Biochemist: The target is the lasso peptide biosynthesis B2 protein from Solirubrobacterales, and the design is a 94-residue minibinder.

Target sequence: MRRRPEIADARAAWWTWRAVRDVRAQLRAGAVRDVRVPAPPAVPERAGRAVRLILRRESPSCFERSLVLQRWLAAQGQPVDLIVGTEGGARGNFTAHAWLDGESQPDGHRYVEMLRLAP

Starting design: MKKKERKKIIRKQRDNLQALRAIIDTEEVYYESSDKGDKKEAKKMRKRLKRLFKGFLKSLEEDLKEFEEDGDEDSPEYKELRENRDKLKEILRK

Folding the sequences together gives this model.
């Protein structure tokens, strides 16, 4: 029998799994500006470990991941901007990426910020 | 080409496409809602976006060529990349 904190983790995990699929479907169906991430459950901040675990396992796109995580953090009183940036282009080494303000970038990429979306 | 490498390529190009769509959608809202004084800024941004899209298209075409050189034209990843390239070309025509 699990303790009450483990129930919160399970609720957060279930929400994350659904949110990724919901965001993915919305992105396929319509404009990015119309995407609405479903509200997360009212659970303690430590359940964020379950959110991050599910995000890693579900392999969402960087934009899907950033939208879901941004919504979770805002609900925890920790609003952060979603940033979209690009790198390269002149020599065909183009890469675009989305992340949350304050996250470190892997592999030393030097993205130019193109867009910043508040929660 | 190995399956792992094909999946890494398609993941990269999916990320690129979604990020660029987010930029386009947001810029259209900003410039549709701005007053008359923002038309010069809209033209500057459209020029910047065209350069980014041409870079993106070049990256897609390079990846498609790699699949073709390796004989992977029948893979589901190749078919998805082709569809994305065609969508991007259509956007650039406008």
């Amino acid at each position: 029998m699990r303790r009450r904190p483990e129930i919160a983790d399970a609720r957060a995990a279930w929400w994350t799994w659904r949110a990724v699929r919901d965001v993915r479907a919305q992105l396929r169906a319509g404009a990015v500006r119309d995407v609405r991430v479903p509200a997360p459950p009212a659970v303690p901040e430590r359940a964020g470990r379950a959110v991050r675990l599910i995000l890693r396992r579900e392999s969402p796109s960087c934009f899907e991941r950033s939208l879901v995580l941004q919504r979770w953090l805002a609900a925890q009183g920790q609003p952060v901007d979603l940033i979209v940036g690009t790198e390269g282009g002149a020599r065909g080494n183009f890469t675009a990426h989305a992340w949350l303000d304050g996250e470190s970038q892997p592999d030393g990429h030097r993205y130019v910020e193109m867009l910043r979306l508040a929660p | 080409m190995k399956k792992k490498e094909r999946k890494k390529i398609i993941r990269k190009q999916r990320d690129n496409l979604q990020a660029l769509r987010a930029i386009i959608d947001t810029e259209e809202v900003y410039y549709e809602s701005s007053d008359k004084g923002d038309k010069k800024e809209a033209k500057k941004m459209r020029k910047r976006l065209k350069r980014l899209f041409k870079g993106f298209l070049k990256s897609l075409e390079e990846d498609l060529k790699e699949f073709e050189e390796d004989g992977d034209e029948d893979s589901p990843e190749y078919k998805e990349l082709r569809e994305n390239r065609d969508k991007l070309k259509e956007i650039l025509r406008k």

How does the binder sit?

Structural biologist: These structures and outcomes are predictions, with no binding measurements behind them. Helix 1 supplies most of the interface. Its A19, A22 and I23 meet a hydrophobic patch including target V32, F63, V84, A96 and M114. Around them, binder D15, N16, R21 and D25 hydrogen-bond to the target backbone. From helix 2, L52 and F56 rest against target F94.

Biochemist: What does Q18H/V29A/E62T do?

Structural biologist: It ranks about the same, so the start remains the working design. Binder Q18 hydrogen-bonds to target S61 and E64, whereas H18 lies against target V32. The shorter A29 loses target R33, and T62 gives up a marginal loop contact. The binder also adopts a different pose, which makes the individual substitutions hard to judge.

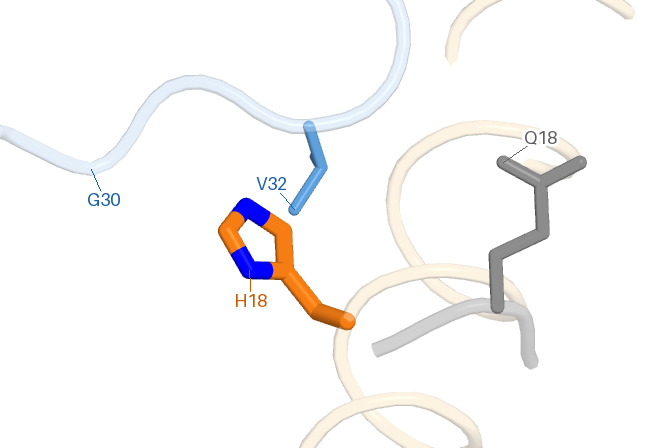
Q18H near target G30 and V32, with the old binder laid onto the new pose, the old side chain gray, the new one orange and target residues blue. In every panel, a dashed line is a polar contact in that particular model; the discussion ignores those that don't recur across predictions.

Biochemist: And D25W/Y30F/F56Y?

Structural biologist: Computed binding goes down. Binder W25 reaches target L117, and its backbone hydrogen bond moves from target V32 to R33. Y56 keeps target F94, while position 30 has no stable contact either way. Elsewhere, binder N16, Q18 and A22 each lose an interaction, so accommodating tryptophan may disturb helix 1.

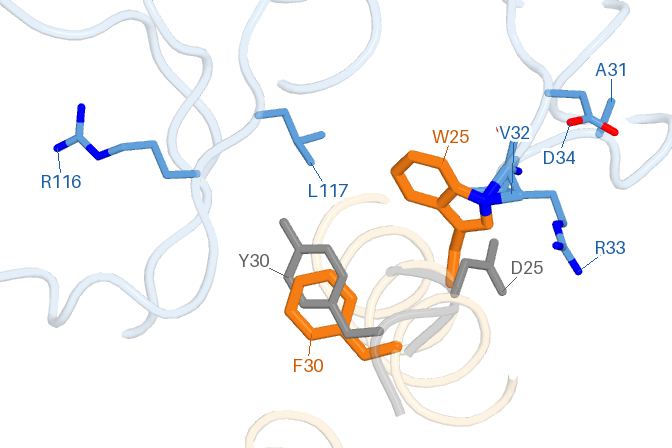
D25W/Y30F with target V32, R33 and L117.

Biochemist: How about D25N/Y30F?

Structural biologist: Predicted affinity is essentially unchanged. Binder N25 only grazes target R33, giving up aspartate's packing and its hydrogen bond to target V32. F30 still makes no steady contact. That hydrogen bond therefore looks dispensable, though neither substitution is kept.

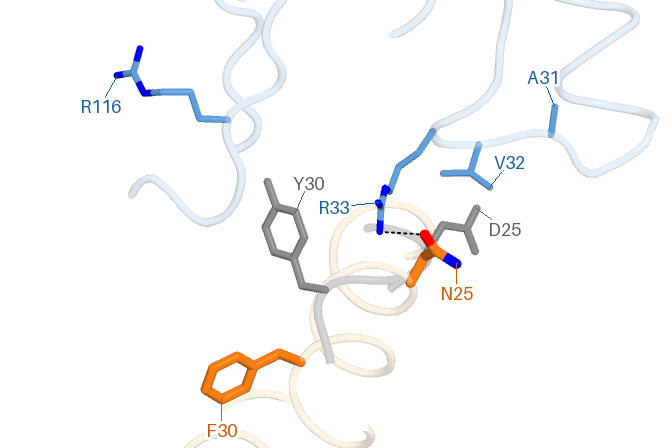
D25N/Y30F with target A31, V32 and R33.

Biochemist: What happens with N16Q/L52T?

Structural biologist: It ranks far lower, and no reliable pose emerges. Originally, binder N16 hydrogen-bonds to the backbone of target A96, and L52 covers target F94 and M114. Glutamine lengthens the amide's reach, while threonine offers less hydrophobic surface. Either could be responsible.

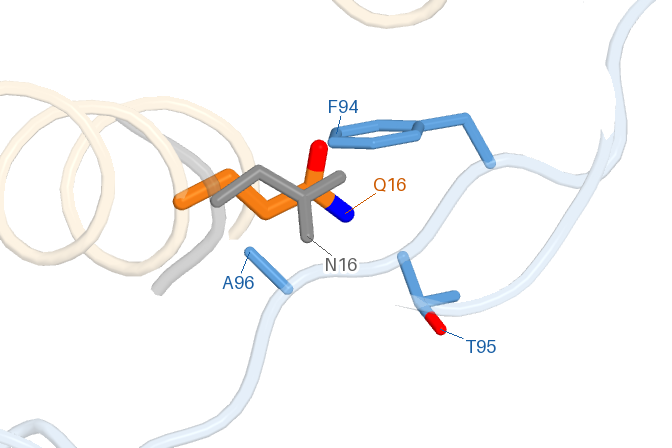
N16Q with target F94, T95 and A96.

Biochemist: And D25Y/L52N?

Structural biologist: This variant is far inferior by the score, and its placement is too uncertain to read new contacts. It adds a bulky ring at binder position 25 and puts an amide where leucine met target F94 and M114. Both variants with a polar residue at 52 fare badly, suggesting a need for hydrophobic character, although neither isolates it.

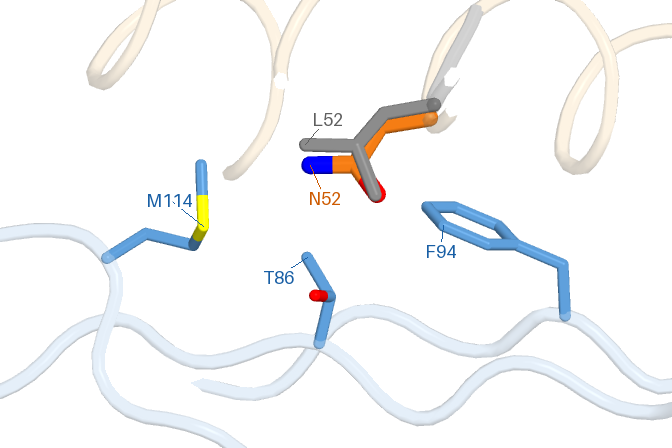
L52N with target T86, F94 and M114.

Biochemist: Where does D25V/K58E rank?

Structural biologist: About level, so the working design stays. Binder V25 touches target V32 without the hydrogen bond, again suggesting that aspartate is optional. On helix 2, reversing the charge at 58 accompanies a shift from target G92 to A90, within the same loop.

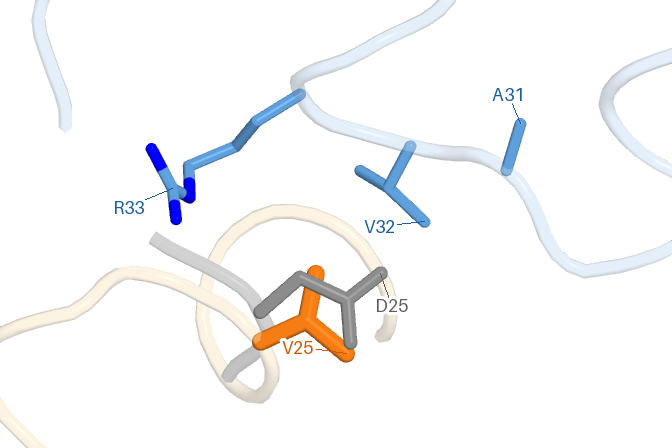
D25V with target A31, V32 and R33.

Biochemist: What about A19F/I23V?

Structural biologist: Predicted affinity falls steeply, leaving no trustworthy pose. Both positions are central in helix 1: A19 faces target A96, and I23 meets target V84, M114 and L115. A rigid ring may crowd the first site, while valine may underfill the second.

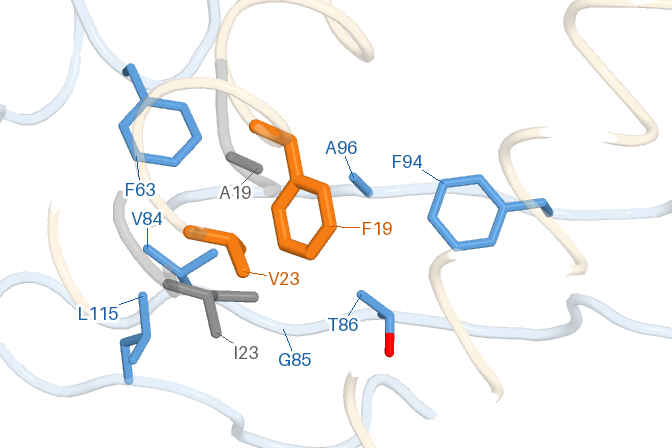
A19F/I23V with target F63, V84, A96 and L115.

Biochemist: And A19L/R48M?

Structural biologist: Predicted affinity rises, and this becomes the working design. Where alanine met only target A96, binder L19 also reaches target F63, V84, H97 and A98. On helix 2, M48 settles against target M114, whereas arginine had no steady partner. The added hydrophobic packing plausibly outweighs the hydrogen bonds lost by binder D15 and Q18, but the credit cannot be divided between the substitutions.

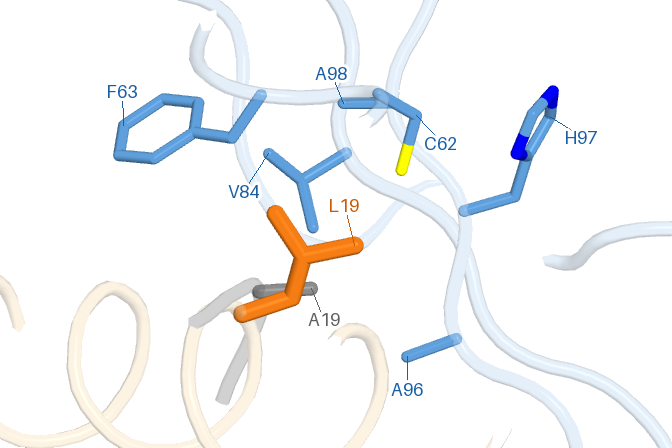
A19L with target F63, V84, A96, H97 and A98.

Biochemist: From there, what does L19W/L52I do?

Structural biologist: It is computed to be strongly unfavorable, and the binder cannot be placed with confidence. Tryptophan may be too large for the space leucine fills between target F63, V84 and A96. Isoleucine at binder position 52 remains hydrophobic but branches nearer the backbone, which could spoil the fit against target F94 and M114.

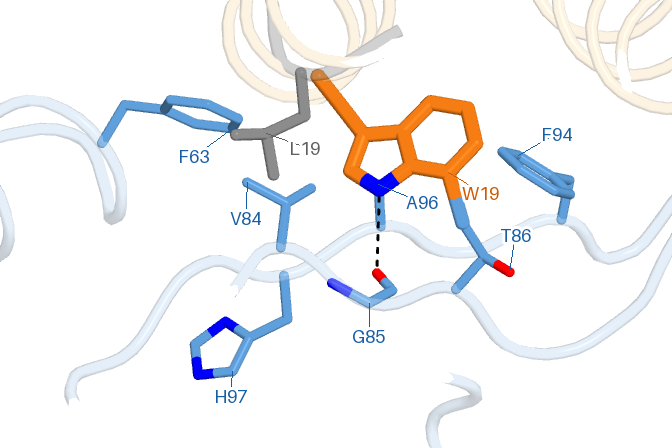
L19W with target F63, V84, F94 and A96.

Biochemist: How does T26H/L49T/E62K fare?

Structural biologist: It is superior by the score, and all three substitutions carry forward. Binder H26 keeps threonine's partner, target L115. T49 drops a faint contact with target M114, and K62 rests on target G92, which glutamate only brushed. Binder R21 and D25 also gain backbone hydrogen bonds to target G30 and R33, respectively. The benefit may come from how the whole binder settles.

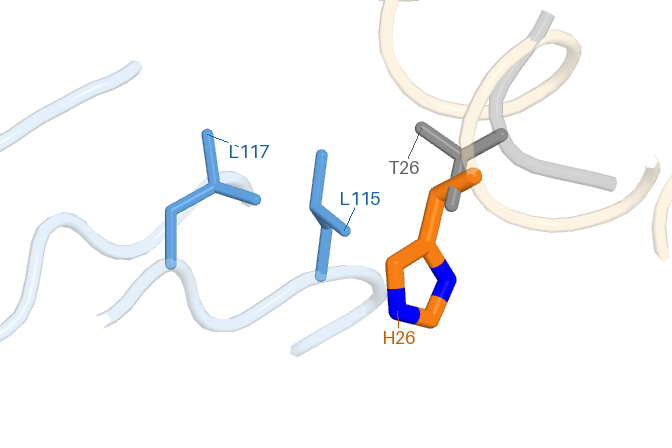
T26H with target L115 and L117.

Biochemist: What comes of A22E/I23V?

Structural biologist: Computed binding goes down sharply. Binder E22 still meets target V32 and F63, but placing a carboxylate against them probably carries a cost in shedding water. V23 retains only a light touch on target V84 and M114, where isoleucine fitted closely. The newly gained backbone hydrogen bonds also disappear.

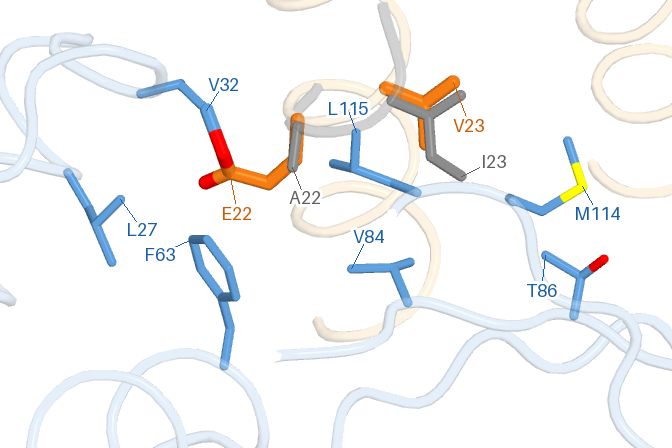
A22E/I23V with target V32, F63, V84 and M114.

Biochemist: And R11K/A22M/I23T?

Structural biologist: That ranks far lower. Binder K11 gains a hydrogen bond to the backbone of target P60, and M22 extends to target L115 and L117. However, T23 scarcely reaches target V84 and loses M114, and the same bonds from binder R21 and D25 vanish. Enlarging 22 while shrinking 23 may unseat the helix, even when it adds contacts.

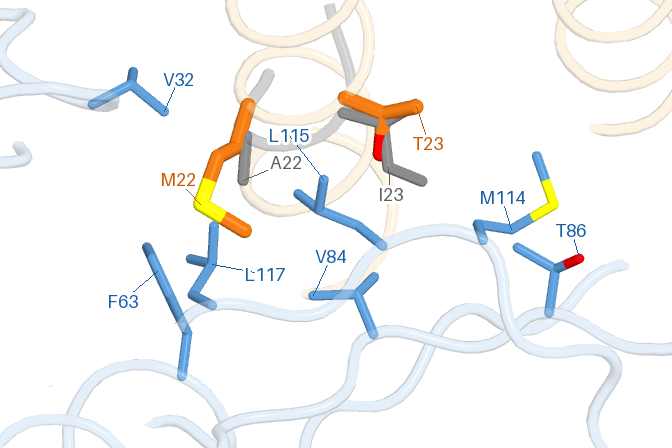
A22M/I23T with target V32, F63, V84, L115 and L117.

Biochemist: What is the result for L19Q/K62R?

Structural biologist: A large fall in predicted affinity. Binder Q19 keeps most of leucine's neighbors, and R62 adds backbone hydrogen bonds to target R91 and G92. A likely explanation is the polar amide lying against target F63 and V84: it occupies the site without matching its chemistry. The paired substitution leaves that an inference.

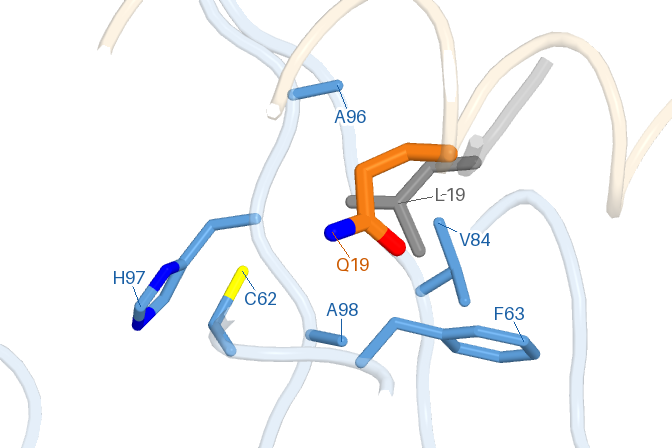
L19Q with target F63, V84, A96 and A98.

Biochemist: How about N16S/K58E?

Structural biologist: It is inferior by the score. Binder N16 hydrogen-bonds to the backbone at both target F94 and A96, while the shorter serine holds only A96. E58 loses lysine's bond to the backbone of target A90. K58E appeared earlier in a neutral variant, which points toward N16S, but lysine lacked that bond then, so both may matter.

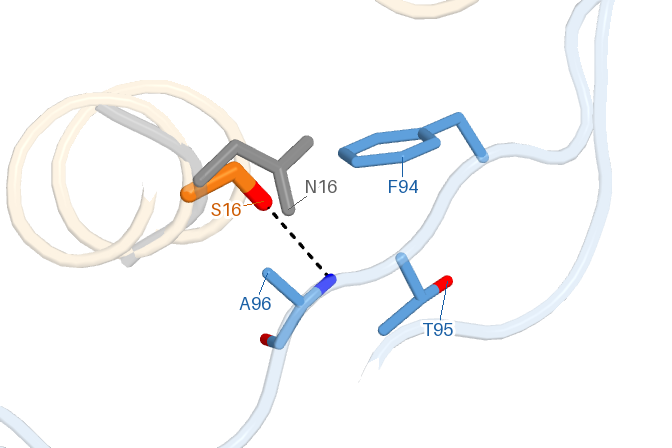
N16S with target F94, T95 and A96.

Biochemist: And A42E/E83K?

Structural biologist: Computed binding goes up, making this the working design. Binder positions 42, in helix 2, and 83, in helix 3, have no stable target contact before or after. Elsewhere, binder E32 loses a salt bridge with target R33, and L52 loses target F94. The contacts do not explain the gain.

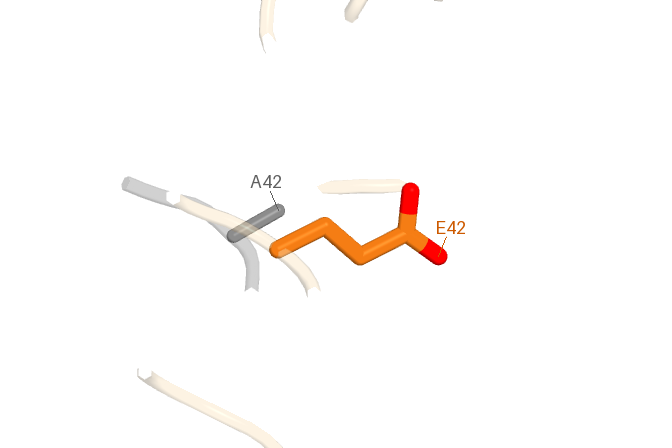
A42E, with no target residue close enough to be drawn.

Biochemist: What does N16Q/R21H/D25V give?

Structural biologist: It ranks much lower. Binder Q16 keeps the backbone bond to target A96 but loses that to F94. H21 stays against target V32 but lacks arginine's bonds to the backbone of target L27 and G30, and V25 drops the bond to target V32. Since D25V was tolerated in an earlier variant, I suspect the altered reach at 16 and 21.

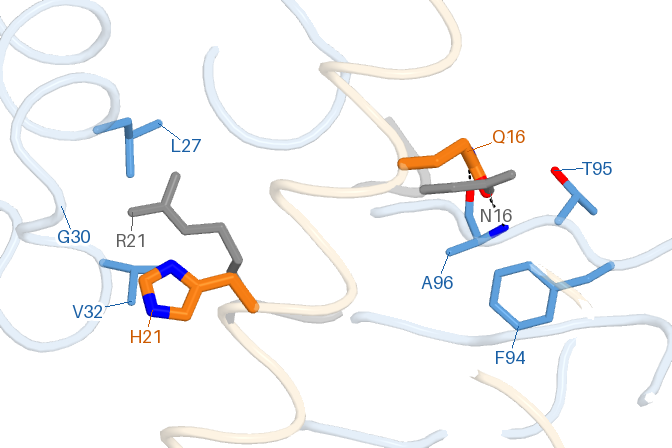
N16Q/R21H with target L27, G30, F94 and A96.

Biochemist: And L19F/R21E/G55A?

Structural biologist: The combination is computed to be highly unfavorable. Binder F19 trades target F63, H97 and A98 for T86, F94 and M114, while binder I23 loses target V84 and M114, as though the ring displaces it. E21 cannot donate arginine's hydrogen bonds and has no lasting contact. A55 sits more firmly against target G89 and F94 than glycine did, apparently without compensating.

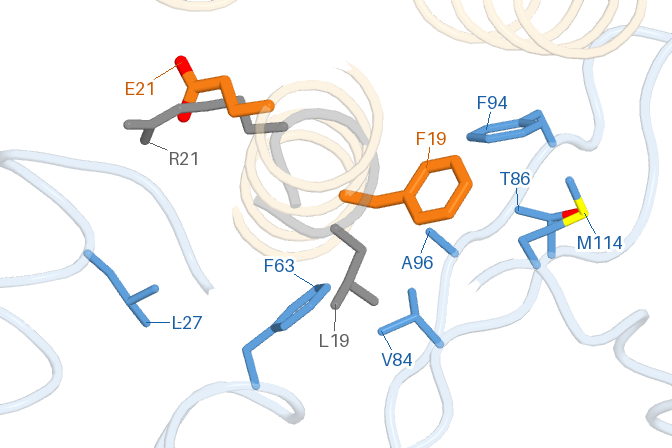
L19F/R21E with target L27, F63, V84, F94 and M114.

Biochemist: What about D15L/G55A/S59L?

Structural biologist: Predicted affinity falls. Binder L15 keeps target C62, A55 meets target G89, and L59 adds target G92 alongside F94. However, binder Q18 loses its bond to target S61, A22 leaves target V32 and F63, and binder R14 approaches the like-charged target R28. The extra bulk may shift helix 1 unfavorably.

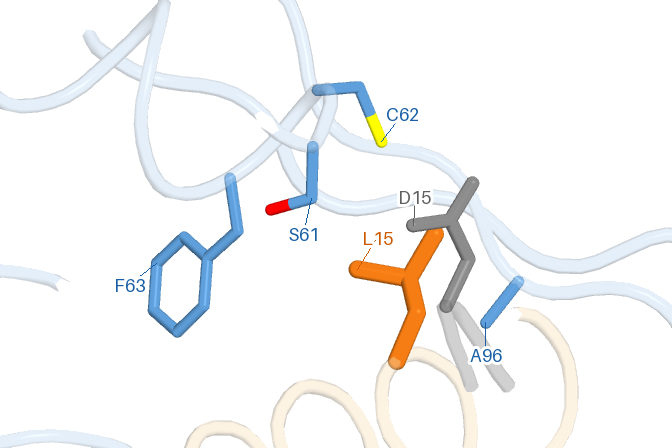
D15L with target S61, C62, F63 and A96.

Biochemist: Which design is best overall?

Structural biologist: The one combining A19L/R48M, T26H/L49T/E62K and A42E/E83K. It ranks far higher than the start, and its interface is predicted with confidence.

Final design: MKKKERKKIIRKQRDNLQLLRAIIDHEEVYYESSDKGDKKEEKKMRKMTKRLFKGFLKSLEKDLKEFEEDGDEDSPEYKELRKNRDKLKEILRK

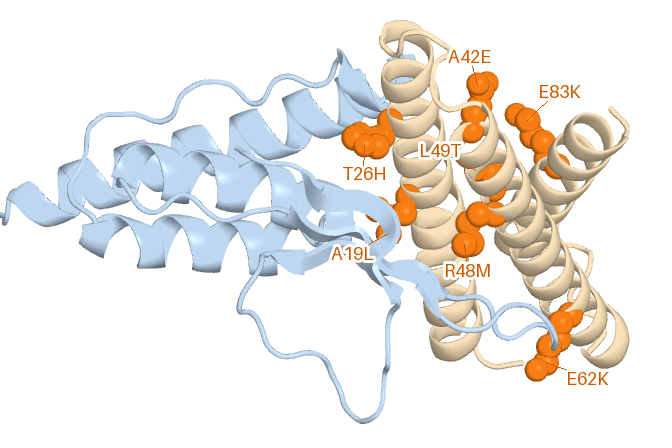
The whole final complex, with the target pale blue, the binder pale orange and side chains that differ from the start as orange spheres.

Biochemist: So what does this target want from a binder?

Structural biologist: The predictions favor a closely fitted hydrophobic center on helix 1: leucine at 19 against target F63, V84 and A96 through A98, a small alanine at 22 against target V32 and F63, and isoleucine at 23 against target V84 and M114. Helix 2 extends that surface, with M48 and L52 on target M114 and F56 on target F94.

Around the center, they favor hydrogen-bond donors of suitable length to meet the target backbone, particularly binder N16 and R21. Binder K58 and K62 lie along the target loop at A90 and G92, and H26 covers target L115. Position 25 is more forgiving, apparently accepting asparagine or valine.

The variants argue against aromatic or polar residues at binder position 19, enlarging 22 while shrinking 23, polar residues at 52, large rings at 25, and replacing N16 or R21. Because the substitutions came in groups, each of these preferences is an inference. Throughout, matching size and polarity to the site appears to matter more for predicted affinity than simply adding contacts.